What makes an antibody Fv bind ribosomal protein uS15 better? A step-by-step look at one design

The target is the small ribosomal subunit protein uS15 from Herminiimonas arsenicoxydans, a small, mostly helical protein that binds ribosomal RNA. The binder is an antibody Fv, one heavy and one light variable domain. Residues are numbered sequentially along each chain, so the numbers won't match the usual antibody schemes. Every structure and every binding outcome below was computed by a model judging the interface, and nothing was measured in a lab.

Target uS15: MSLEKTSKAAIVADNARGANDTGSPEVQVALLTARINDLNGHFKAHSKDHHSRRGLIMMVNRRKSLLSYLKNKDATRYRDLIAKLGLRK

Starting design, heavy then light: VH: QVQLVQSGGGLVKPGGSLRLSCAASGFSLEFTGMSWIRQAPGKGLEWVSDIDDDGSDIEYADFVKGRLTISRDNVKNSMYLHMNSLRVEDTAVYYCARIGGNFKVWGQGTLVTVSA VL: EIVMTQSPGTLSLSPGETATLSCRASQMVSSGGLAWYQQRRGQAPRLLIYGAKYRHTDTPDRFRGSGSGTDFILTISRLEPEDFAVYYCQYTTIDTITFGQGTKLEIK

Predicted starting complex, target first:
């Protein structure tokens, strides 16, 4: 199940750092997290779908890269984001 | 249907050992962190341990003191709590739970009773 | 070490009333790490509120979270019979997860 337009907009609004923020690390990580959780829930119907698994791996790695970037740029923003999204691991 | 199904548990004497199991259904553990939380009879929730998606980052509560060990087997889509040197105060219902995102999925709980 | 203290320990109310549950942190915390859980008798806990104020999927809109800093509130409007349960707040750091001791919401 893919993200619906209204769900995406809510996630952007909840994680934006200011008006019109659609691209900050906080927004990108939140959107990736929602997509990862959504697609991971779809594996029941497609348990041997290697393309879906590879796509999930790529999203997890992209999220890790964004979190690493944010951690090096601004440790306070990083700690707040991982706490908010429950990503301590 | 996304769920965590737990097994293991039971009655054991002080100093004994048990292994608790937590199997994921409807999603793959390889993309998420996992946690153990316990609840003594009539008491509140107490965090035990966390493990990240590939097992490289593990944390324990201070009370564990090396007696409990978390592990995961992503091939079997399962997580474990290896319990050793058990004490009466370890008597509790043990829950596994998924860490990550806006979702926390909980297992049904497994009772561990440590009694002479 | 951050301690989460919930009050009251027990709250006795009737269906249709509004419950106000408090969770206080021993020091300033980020609202992003604050969550609320419901545990009905004989069941596992379930997530209600994350980030202090955001409702989890399937959480009824009568559940509202608020607060920041050290003081956090869960408000439950128009209490239904299934809402009489134990409620826990939780704070998550990089290193640890800490639960409050719980508030039991019981039928008057």
């Amino acid at each position: 199940m893919s993200l619906e337009k209204t769900s995406k907009a809510a996630i952007v609004a909840d994680n934006a750092r200011g008006a019109n923020d659609t691209g900050s690390p906080e927004v990108q990580v939140a959107l990736l997290t929602a997509r990862i959780n959504d697609l991971n829930g779809h594996f029941k119907a497609h348990s041997k779908d290697h393309h879906s698994r590879r796509g999930l791996i790529m999203m997890v790695n992209r999220r890790k890269s964004l979190l690493s970037y944010l951690k090096n740029k601004d440790a306070t923003r990083y700690r707040d984001l991982i706490a908010k999204l429950g990503l301590r691991k | 249907q996304v769920q965590l199904v737990q097994s293991g548990g039971g009655l054991v004497k002080p100093g004994g050992s048990l292994r608790l199991s937590c199997a994921a259904s409807g999603f793959s553990l390889e993309f998420t962190g996992m946690s153990w939380i316990r609840q003594a009879p009539g008491k509140g929730l107490e965090w035990v341990s966390d493990i990240d998606d590939d097992g490289s980052d593990i944390e324990y509560a201070d009370f564990v003191k090396g007696r409990l060990t978390i592990s995961r087997d992503n091939v079997k889509n399962s997580m474990y709590l290896h319990m050793n040197s058990l004490r009466v105060e370890d008597t509790a219902v043990y829950y596994c739970a998924r860490i990550g995102g806006n979702f926390k999925v909980w297992g049904q709980g497994t009772l561990v009773t440590v009694s002479a | 070490e951050i301690v989460m203290t919930q009050s009251p320990g027990t709250l006795s109310l009737s269906p249709g009333e509004t419950a106000t549950l408090s969770c206080r942190a021993s020091q300033m915390v980020s609202s992003g790490g604050l969550a609320w859980y419901q545990q009905r008798r004989g069941q596992a806990p379930r997530l209600l509120i994350y980030g202090a104020k955001y409702r989890h999927t399937d959480t009824p809109d009568r559940f509202r979270g608020s607060g920041s800093g050290t003081d956090f509130i869960l408000t439950i409007s128009r209490l239904e019979p299934e809402d009489f349960a134990v409620y826990y707040c939780q704070y998550t750091t990089i290193d640890t997860i800490t639960f409050g001791q719980g508030t039991k919401l019981e039928i008057k």

In the starting model, the heavy chain covered two kinds of surface. Its first loop (CDR-H1) lay on a largely greasy patch: Phe31 packed on target Asn40, Phe43, Leu56, Ile57 and Val60, Phe27 packed on Asn40, and Glu30 formed a salt bridge with Arg53. Its second loop (CDR-H2) was rich in acids facing the target's bases, with Asp50 paired to Arg88, Asp53 to Lys64, and both Asp57 and Glu59 to Lys89. In the third loop (CDR-H3), Gly100 made a backbone-to-backbone hydrogen bond with Gly86. The light chain sat over the target's C-terminal part, where Ser30 hydrogen-bonded to Asp80, Tyr54 packed on Lys84, and Ile94 packed on Arg79 and Ile82. Each step below made two substitutions in the working design, which changed only when a step improved on it.

The first step combined light glycine 33 to leucine (CDR-L1) with light aspartate 95 to leucine (CDR-L3). Gly33 made only slight contact with target Ala83 and Lys84, while the backbone of Asp95 hydrogen-bonded to Arg88. Predicted binding was weaker, and the working design stayed as it was. The model did not settle on a placement for the variant, so its new contacts can't be read. One plausible reason is that leucine is bulky where glycine was small, and uncharged where an acid sat near an arginine.

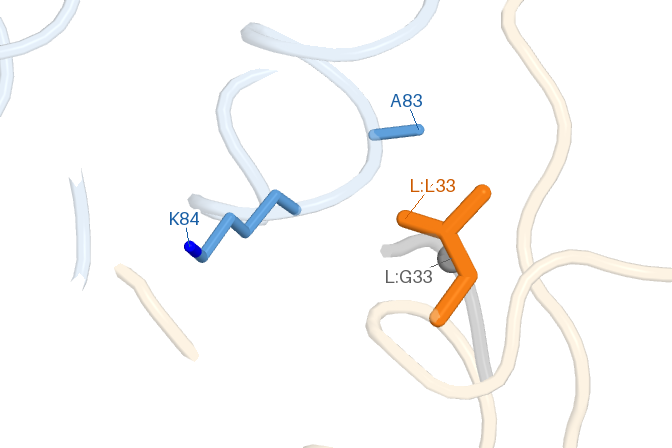
Close-up of light glycine 33 to leucine near target Ala83 and Lys84, with the old side chain in gray, the new one in orange and the target's residues in blue. These views use one predicted model apiece and draw its polar contacts as dashes; the description keeps to bonds found in a majority of the models.

The second step paired heavy phenylalanine 31 to leucine with heavy glycine 101 to isoleucine. Phe31 was the residue packed across Asn40, Phe43, Leu56, Ile57 and Val60; Gly101, in CDR-H3, lightly touched Leu85, Gly86 and Leu87. The pair was expected to hurt binding, so neither was kept. Again there was no dependable pose. Leucine is greasy but smaller than phenylalanine and not aromatic, which may have left the patch less well covered.

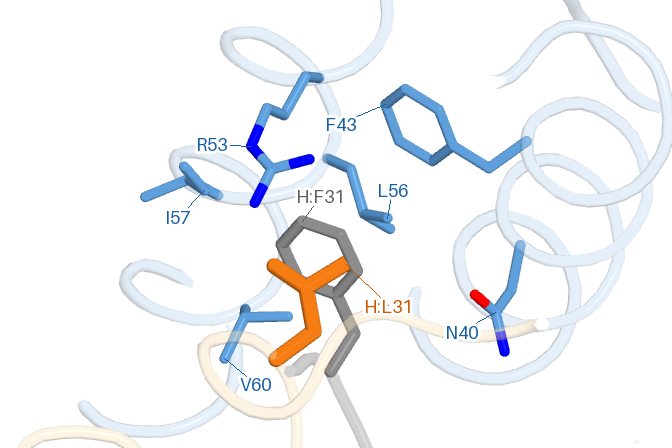
Close-up of heavy phenylalanine 31 to leucine, with target Asn40, Phe43, Arg53, Leu56, Ile57 and Val60.

Next, the same phenylalanine 31 to leucine substitution was joined by heavy glutamate 30 to tyrosine. Glu30 held the salt bridge with target Arg53, right beside the greasy patch. Predicted binding was weaker than in the working design, which was left unchanged. The new contacts could not be resolved, but tyrosine has no negative charge to offer Arg53, so losing that pairing probably added to the cost.

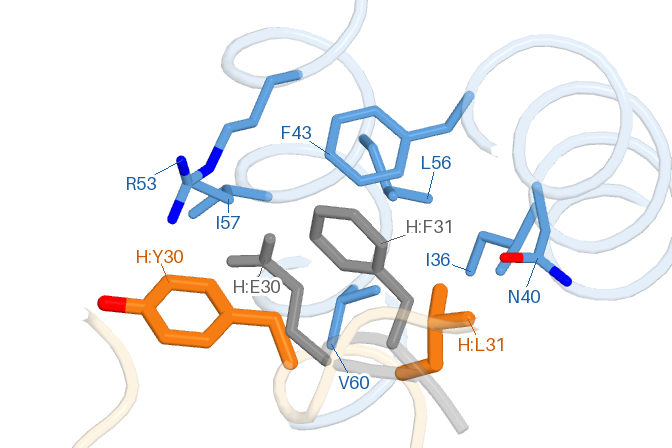
Close-up of heavy phenylalanine 31 to leucine and glutamate 30 to tyrosine, with target Ile36, Asn40, Phe43, Arg53, Leu56, Ile57 and Val60.

The fourth step changed heavy isoleucine 99 to threonine and light glycine 33 to glutamine. Ile99, in CDR-H3, only grazed target Gly86, and Gly33 was the small residue next to Ala83 and Lys84. The two together were expected to hurt, and the working design held. Without a reliable pose the blame can't be divided, though a longer side chain at light 33 may simply have been too big, as leucine may have been.

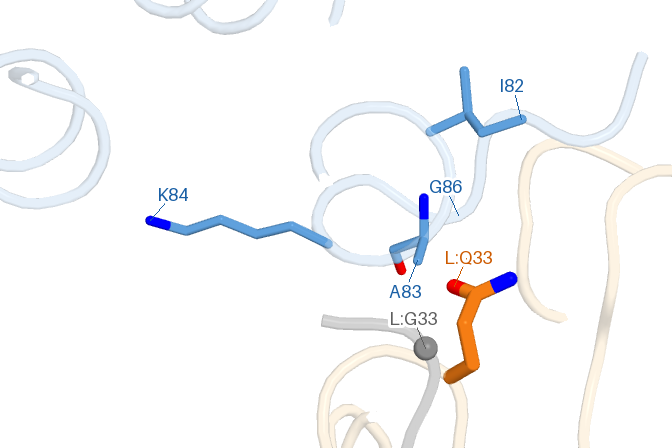
Close-up of light glycine 33 to glutamine, with target Ile82, Ala83, Lys84 and Gly86.

Step five took heavy phenylalanine 27 to glutamine and heavy aspartate 50 to alanine. Phe27 packed on Asn40 at the edge of the CDR-H1 patch, while Asp50 formed the salt bridge with Arg88. Predicted binding came out weaker, and both substitutions were dropped. The variant's interface was left unresolved. Alanine carries no charge, so the likeliest loss is the pairing with Arg88.

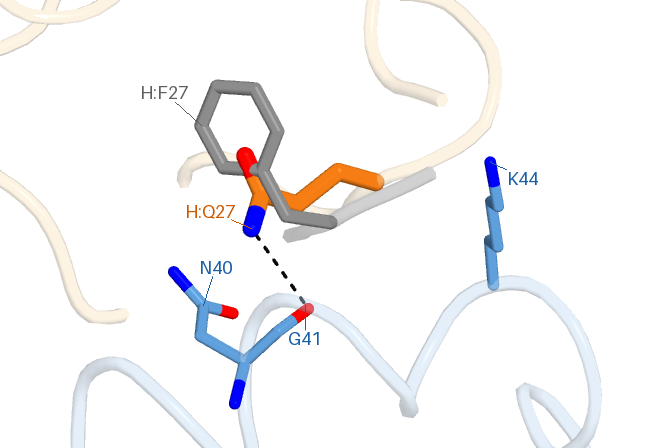
Close-up of heavy phenylalanine 27 to glutamine, with target Asn40, Gly41 and Lys44.

The sixth step put acids at two light-chain positions: tyrosine 50 to aspartate and threonine 93 to aspartate. Tyr50, a framework residue, lightly touched Lys84, and the backbone of Thr93 hydrogen-bonded to Arg88. The change was expected to hurt binding and was not adopted. That is a useful surprise, because acids near a lysine and an arginine look sensible on charge alone. With no trustworthy pose, the contacts don't explain it.

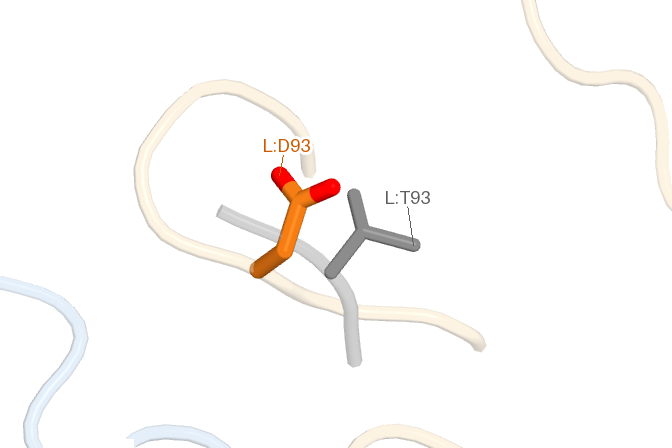
Close-up of light threonine 93 to aspartate, with no target residue close enough to be drawn.

Then came heavy glycine 26 to leucine and heavy glycine 101 to arginine. Gly26 brushed target Asn40, Gly41 and Lys44 at the start of CDR-H1, and Gly101 sat close to Leu85, Gly86 and Leu87. Predicted binding was weaker, so the working design carried on without them. No new contacts could be assigned. Both substitutions swapped the smallest residue for a large one, and crowding is a fair guess.

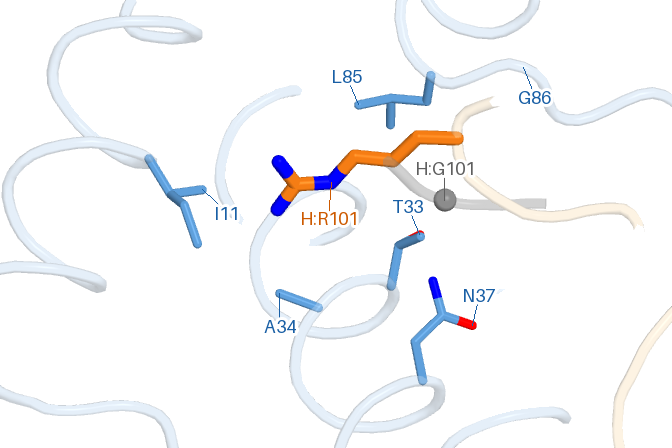
Close-up of heavy glycine 101 to arginine, with target Ile11, Thr33, Ala34, Asn37, Leu85 and Gly86.

Step eight tried heavy phenylalanine 27 to glutamine again, now with heavy glutamate 30 to aspartate. Phe27 still packed on Asn40, and Glu30 still paired with Arg53. This combination was also expected to hurt, and it was set aside. The model offered no firm placement. Aspartate keeps the negative charge but is shorter than glutamate, so it may not have reached Arg53 as well; glutamine, for its part, gives up an aromatic ring.

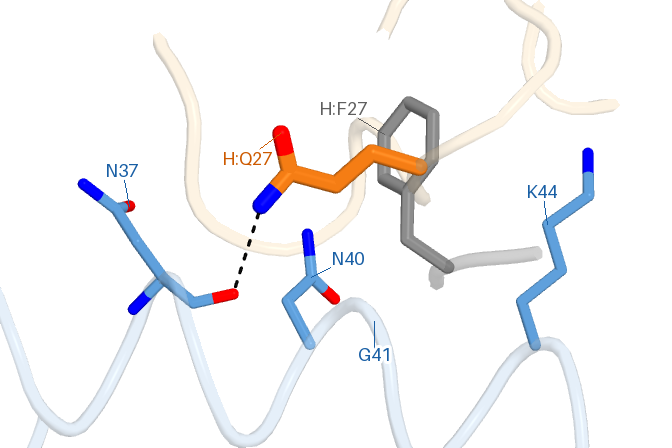
Close-up of heavy phenylalanine 27 to glutamine, with target Asn37, Asn40, Gly41 and Lys44.

The ninth step altered two isoleucines in CDR-L3: light isoleucine 94 to methionine and light isoleucine 97 to glutamine. Ile94 packed on Arg79 and Ile82 and used its backbone to hydrogen-bond to Arg88, whereas Ile97 touched Arg88 only lightly. Predicted binding weakened, and the working design was retained. The pose was too uncertain to show which substitution mattered, though glutamine is the sharper change, being polar where isoleucine was greasy.

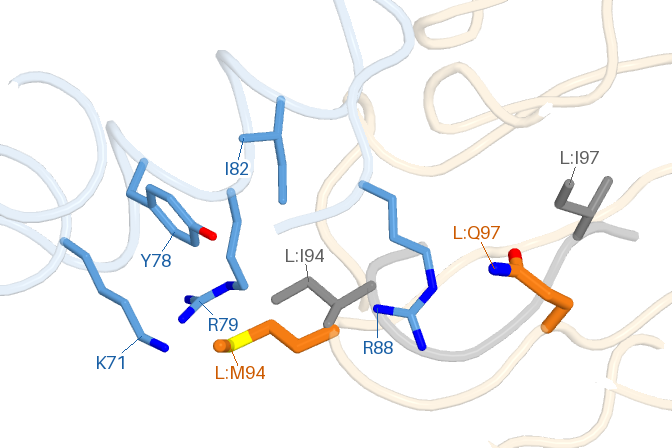
Close-up of light isoleucine 94 to methionine and isoleucine 97 to glutamine, with target Lys71, Tyr78, Arg79, Ile82 and Arg88.

Step ten replaced two acids with their amides: heavy aspartate 50 to asparagine and light aspartate 95 to asparagine. Both faced Arg88, Asp50 through a salt bridge and Asp95 through a backbone hydrogen bond. The pair was expected to hurt, and both acids stayed. New contacts were again unavailable. Asparagine is almost the same size as aspartate but neutral, so lost negative charge near a basic stretch of the target is the natural suspect.

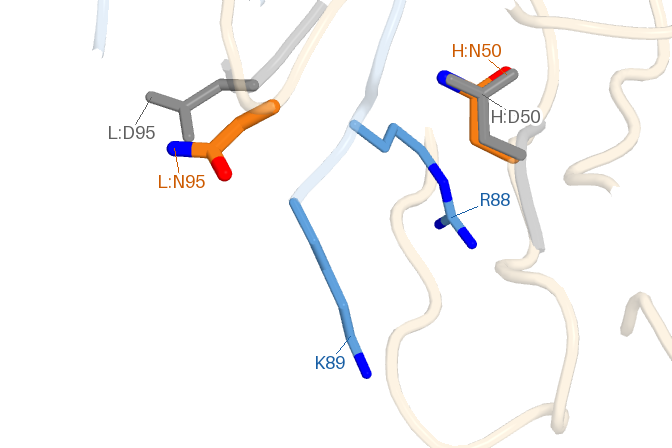
Close-up of heavy aspartate 50 to asparagine and light aspartate 95 to asparagine, with target Arg88 and Lys89.

The eleventh step cut two heavy-chain side chains down: phenylalanine 31 to alanine and isoleucine 99 to valine. Phe31 filled the patch formed by Asn40, Phe43, Leu56, Ile57 and Val60, and Ile99 just reached Gly86. Predicted binding was weaker, and the working design did not change. The variant's contacts stayed undefined, but alanine removes the whole ring from that patch, which is probably the larger loss.

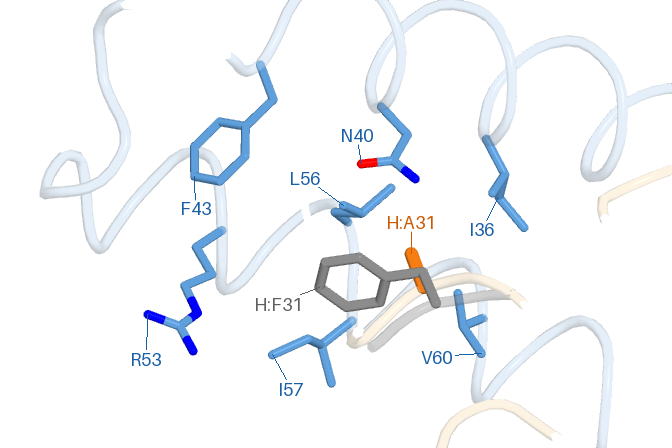
Close-up of heavy phenylalanine 31 to alanine, with target Ile36, Asn40, Phe43, Arg53, Leu56, Ile57 and Val60.

Step twelve stayed in CDR-H1, with heavy serine 28 to phenylalanine and heavy threonine 32 to histidine. Ser28 packed on Phe43 and made a backbone hydrogen bond to Asn40; Thr32 had no steady contact with the target. Predicted binding was stronger, and both substitutions entered the working design. Phe28 kept the backbone bond and now packed on Asn40, Phe43 and Leu56, His32 hydrogen-bonded to Asn40, and Phe31 also packed on Arg53. A second aromatic on the greasy patch likely helped, although the two changes were never separated.

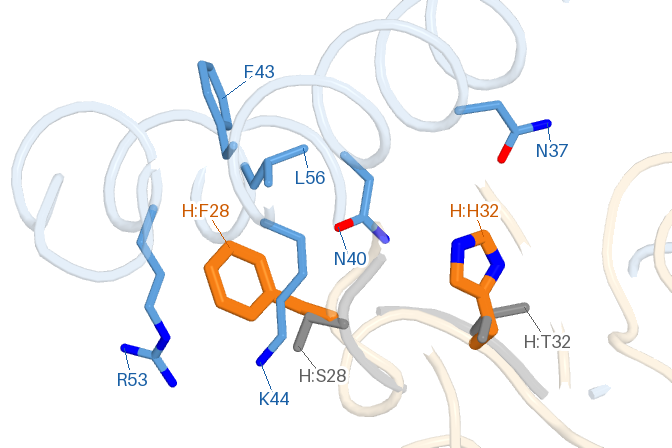
Close-up of heavy serine 28 to phenylalanine and threonine 32 to histidine, with target Asn37, Asn40, Phe43, Lys44, Arg53 and Leu56.

Next were heavy isoleucine 99 to glycine and light isoleucine 94 to leucine. Ile99 made only a glancing contact with Gly86, while Ile94 now packed on Tyr78 and Arg79 and kept its backbone bond to Arg88. Predicted binding was much stronger, and the pair was carried forward. Leu94 packed on Arg79 and Ile82 with the backbone bond intact. Elsewhere, heavy Asp50 gained a salt bridge with Lys89 and heavy Asn102 packed on Gly86, while heavy Gly101 lost a backbone bond with Leu85. A smaller residue at 99 may have let CDR-H3 settle closer, but the pair can't be credited separately.

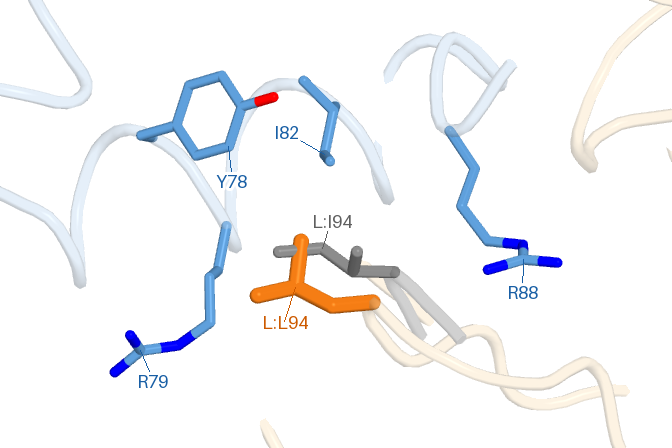
Close-up of light isoleucine 94 to leucine, with target Tyr78, Arg79, Ile82 and Arg88.

Step fourteen tested heavy phenylalanine 31 to tyrosine with light tyrosine 50 to histidine. Phe31 was packing on Leu56, Ile57 and Val60, and Tyr50 lightly touched Asp14 and Lys84. The pair was expected to hurt badly, and the working design remained in place. Tyr31 still packed on the same three residues, but His50 touched only Lys84 and heavy Phe28 no longer packed on Leu56. Those losses look small for so large a drop; tyrosine's polar hydroxyl beside a greasy patch may be part of it.

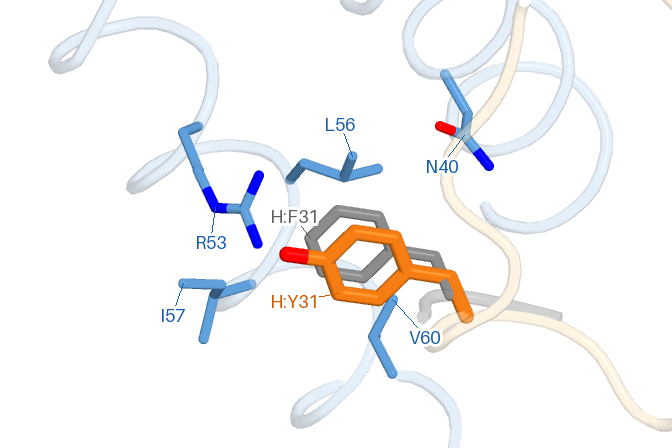
Close-up of heavy phenylalanine 31 to tyrosine, with target Asn40, Arg53, Leu56, Ile57 and Val60.

The following step went to CDR-H3, with heavy glycine 99 to serine and heavy glycine 101 to threonine. Both glycines lay lightly against target Gly86. Predicted binding was much weaker, and both glycines were kept. The model lost a clear view of the new contacts. Added side chains in a tight spot are the simplest explanation, and the small size of serine suggests there was little room to spare if position 99 was involved.

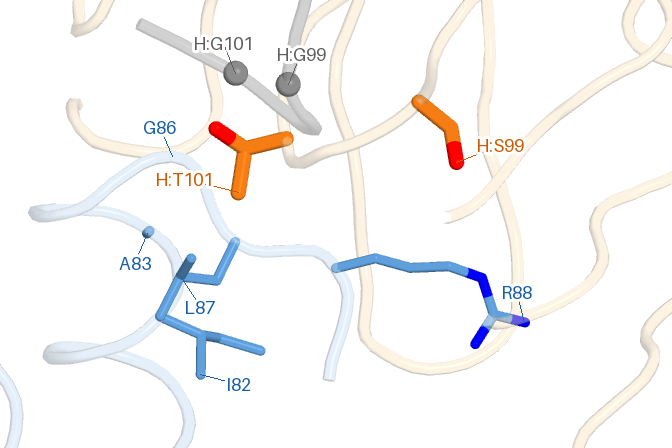
Close-up of heavy glycine 101 to threonine and glycine 99 to serine, with target Ile82, Ala83, Gly86, Leu87 and Arg88.

Step sixteen made two small light-chain changes: glycine 32 to alanine and threonine 96 to serine. Gly32 shared a backbone-to-backbone hydrogen bond with Lys84, and Thr96 had slight contact with Arg88. Predicted binding was stronger, and the working design took on both. Ala32 kept the backbone bond and also packed on Asp80, Ser96 behaved much as threonine had, and Tyr50 now packed on Lys84, though Leu94 no longer packed on Ile82. The extra methyl group of alanine probably accounts for the Asp80 contact.

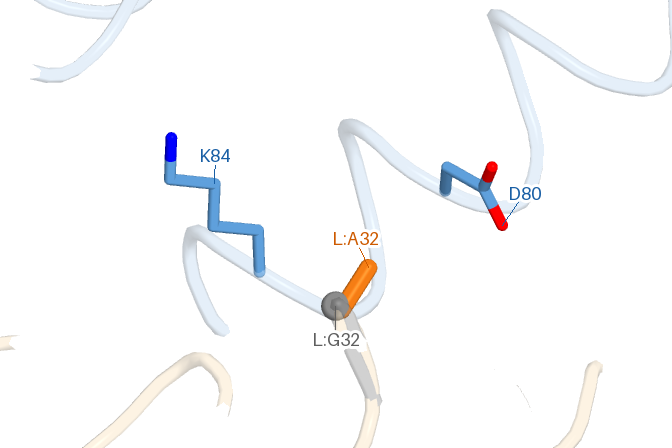
Close-up of light glycine 32 to alanine, with target Asp80 and Lys84.

Step seventeen combined heavy glycine 33 to leucine with light serine 30 to threonine. Gly33, in CDR-H1, lightly touched Lys89, and Ser30 hydrogen-bonded to Asp80. Predicted binding was much weaker, so neither was adopted. Thr30 kept its bond to Asp80, and Leu94 regained its packing on Ile82. Against that, Leu33 only skimmed Leu87 and Arg88, heavy Asp50 no longer packed on Lys89, heavy Asn102 lost its hydrogen bond to the backbone of Ala83, and light Thr92 stopped packing on Ala83. Leucine's bulk may have disturbed the neighboring contacts.

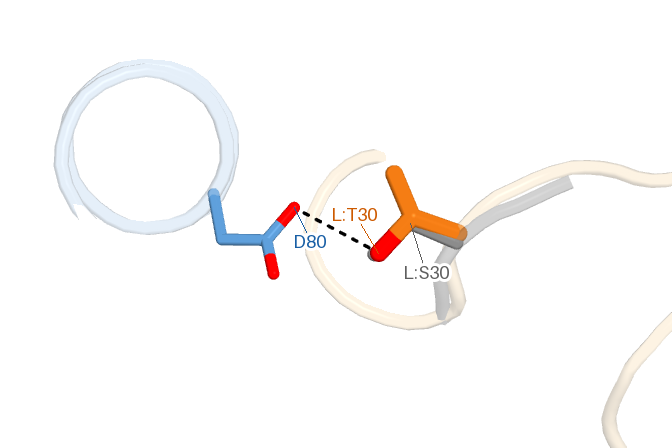
Close-up of light serine 30 to threonine, with target Asp80.

The steps ended there, leaving the design from step sixteen as the overall best, with predicted binding much stronger than at the start.

Final design, heavy then light: VH: QVQLVQSGGGLVKPGGSLRLSCAASGFFLEFHGMSWIRQAPGKGLEWVSDIDDDGSDIEYADFVKGRLTISRDNVKNSMYLHMNSLRVEDTAVYYCARGGGNFKVWGQGTLVTVSA VL: EIVMTQSPGTLSLSPGETATLSCRASQMVSSAGLAWYQQRRGQAPRLLIYGAKYRHTDTPDRFRGSGSGTDFILTISRLEPEDFAVYYCQYTTLDSITFGQGTKLEIK

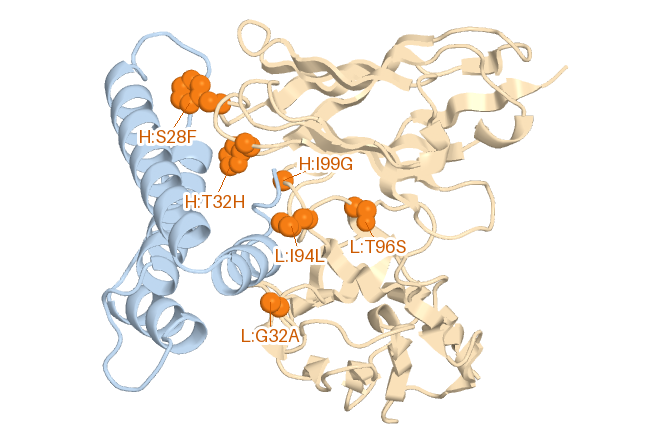
The whole final complex, with the target in pale blue, the binder in pale orange and the side chains that differ from the start shown as orange spheres.

So what does this target seem to want? The predictions favor a greasy, aromatic CDR-H1 over target Asn40, Phe43, Leu56, Ile57 and Val60. Keep phenylalanine at heavy 31: leucine, alanine and tyrosine were all tried there, and every combination lost. Phenylalanine at heavy 27 and 28 and histidine at 32 fit the same picture, though 28 and 32 were only tested together.

Around that patch, the target's bases call for acids. Glutamate at heavy 30 suits Arg53, and aspartate at heavy 50 suits Arg88 and Lys89, with Asp53 and Asp57 meeting Lys64 and Lys89. Neutral replacements at 30 and 50 came with weaker predictions, as did the shorter acid at 30. But more acid isn't automatically better, as light positions 50 and 93 showed.

Where the chains run close to the target, small residues look safest. That means glycine at heavy 33, 99 and 101 and at light 33, with alanine at light 32. On the light chain, the predictions favor leucine at 94, tyrosine at 50 and serine at 30, which holds Asp80. Avoid bulk at the tight glycines and polar groups on the greasy patch, and remember that substitutions were always made in pairs, so most single-residue lessons remain likely rather than proven.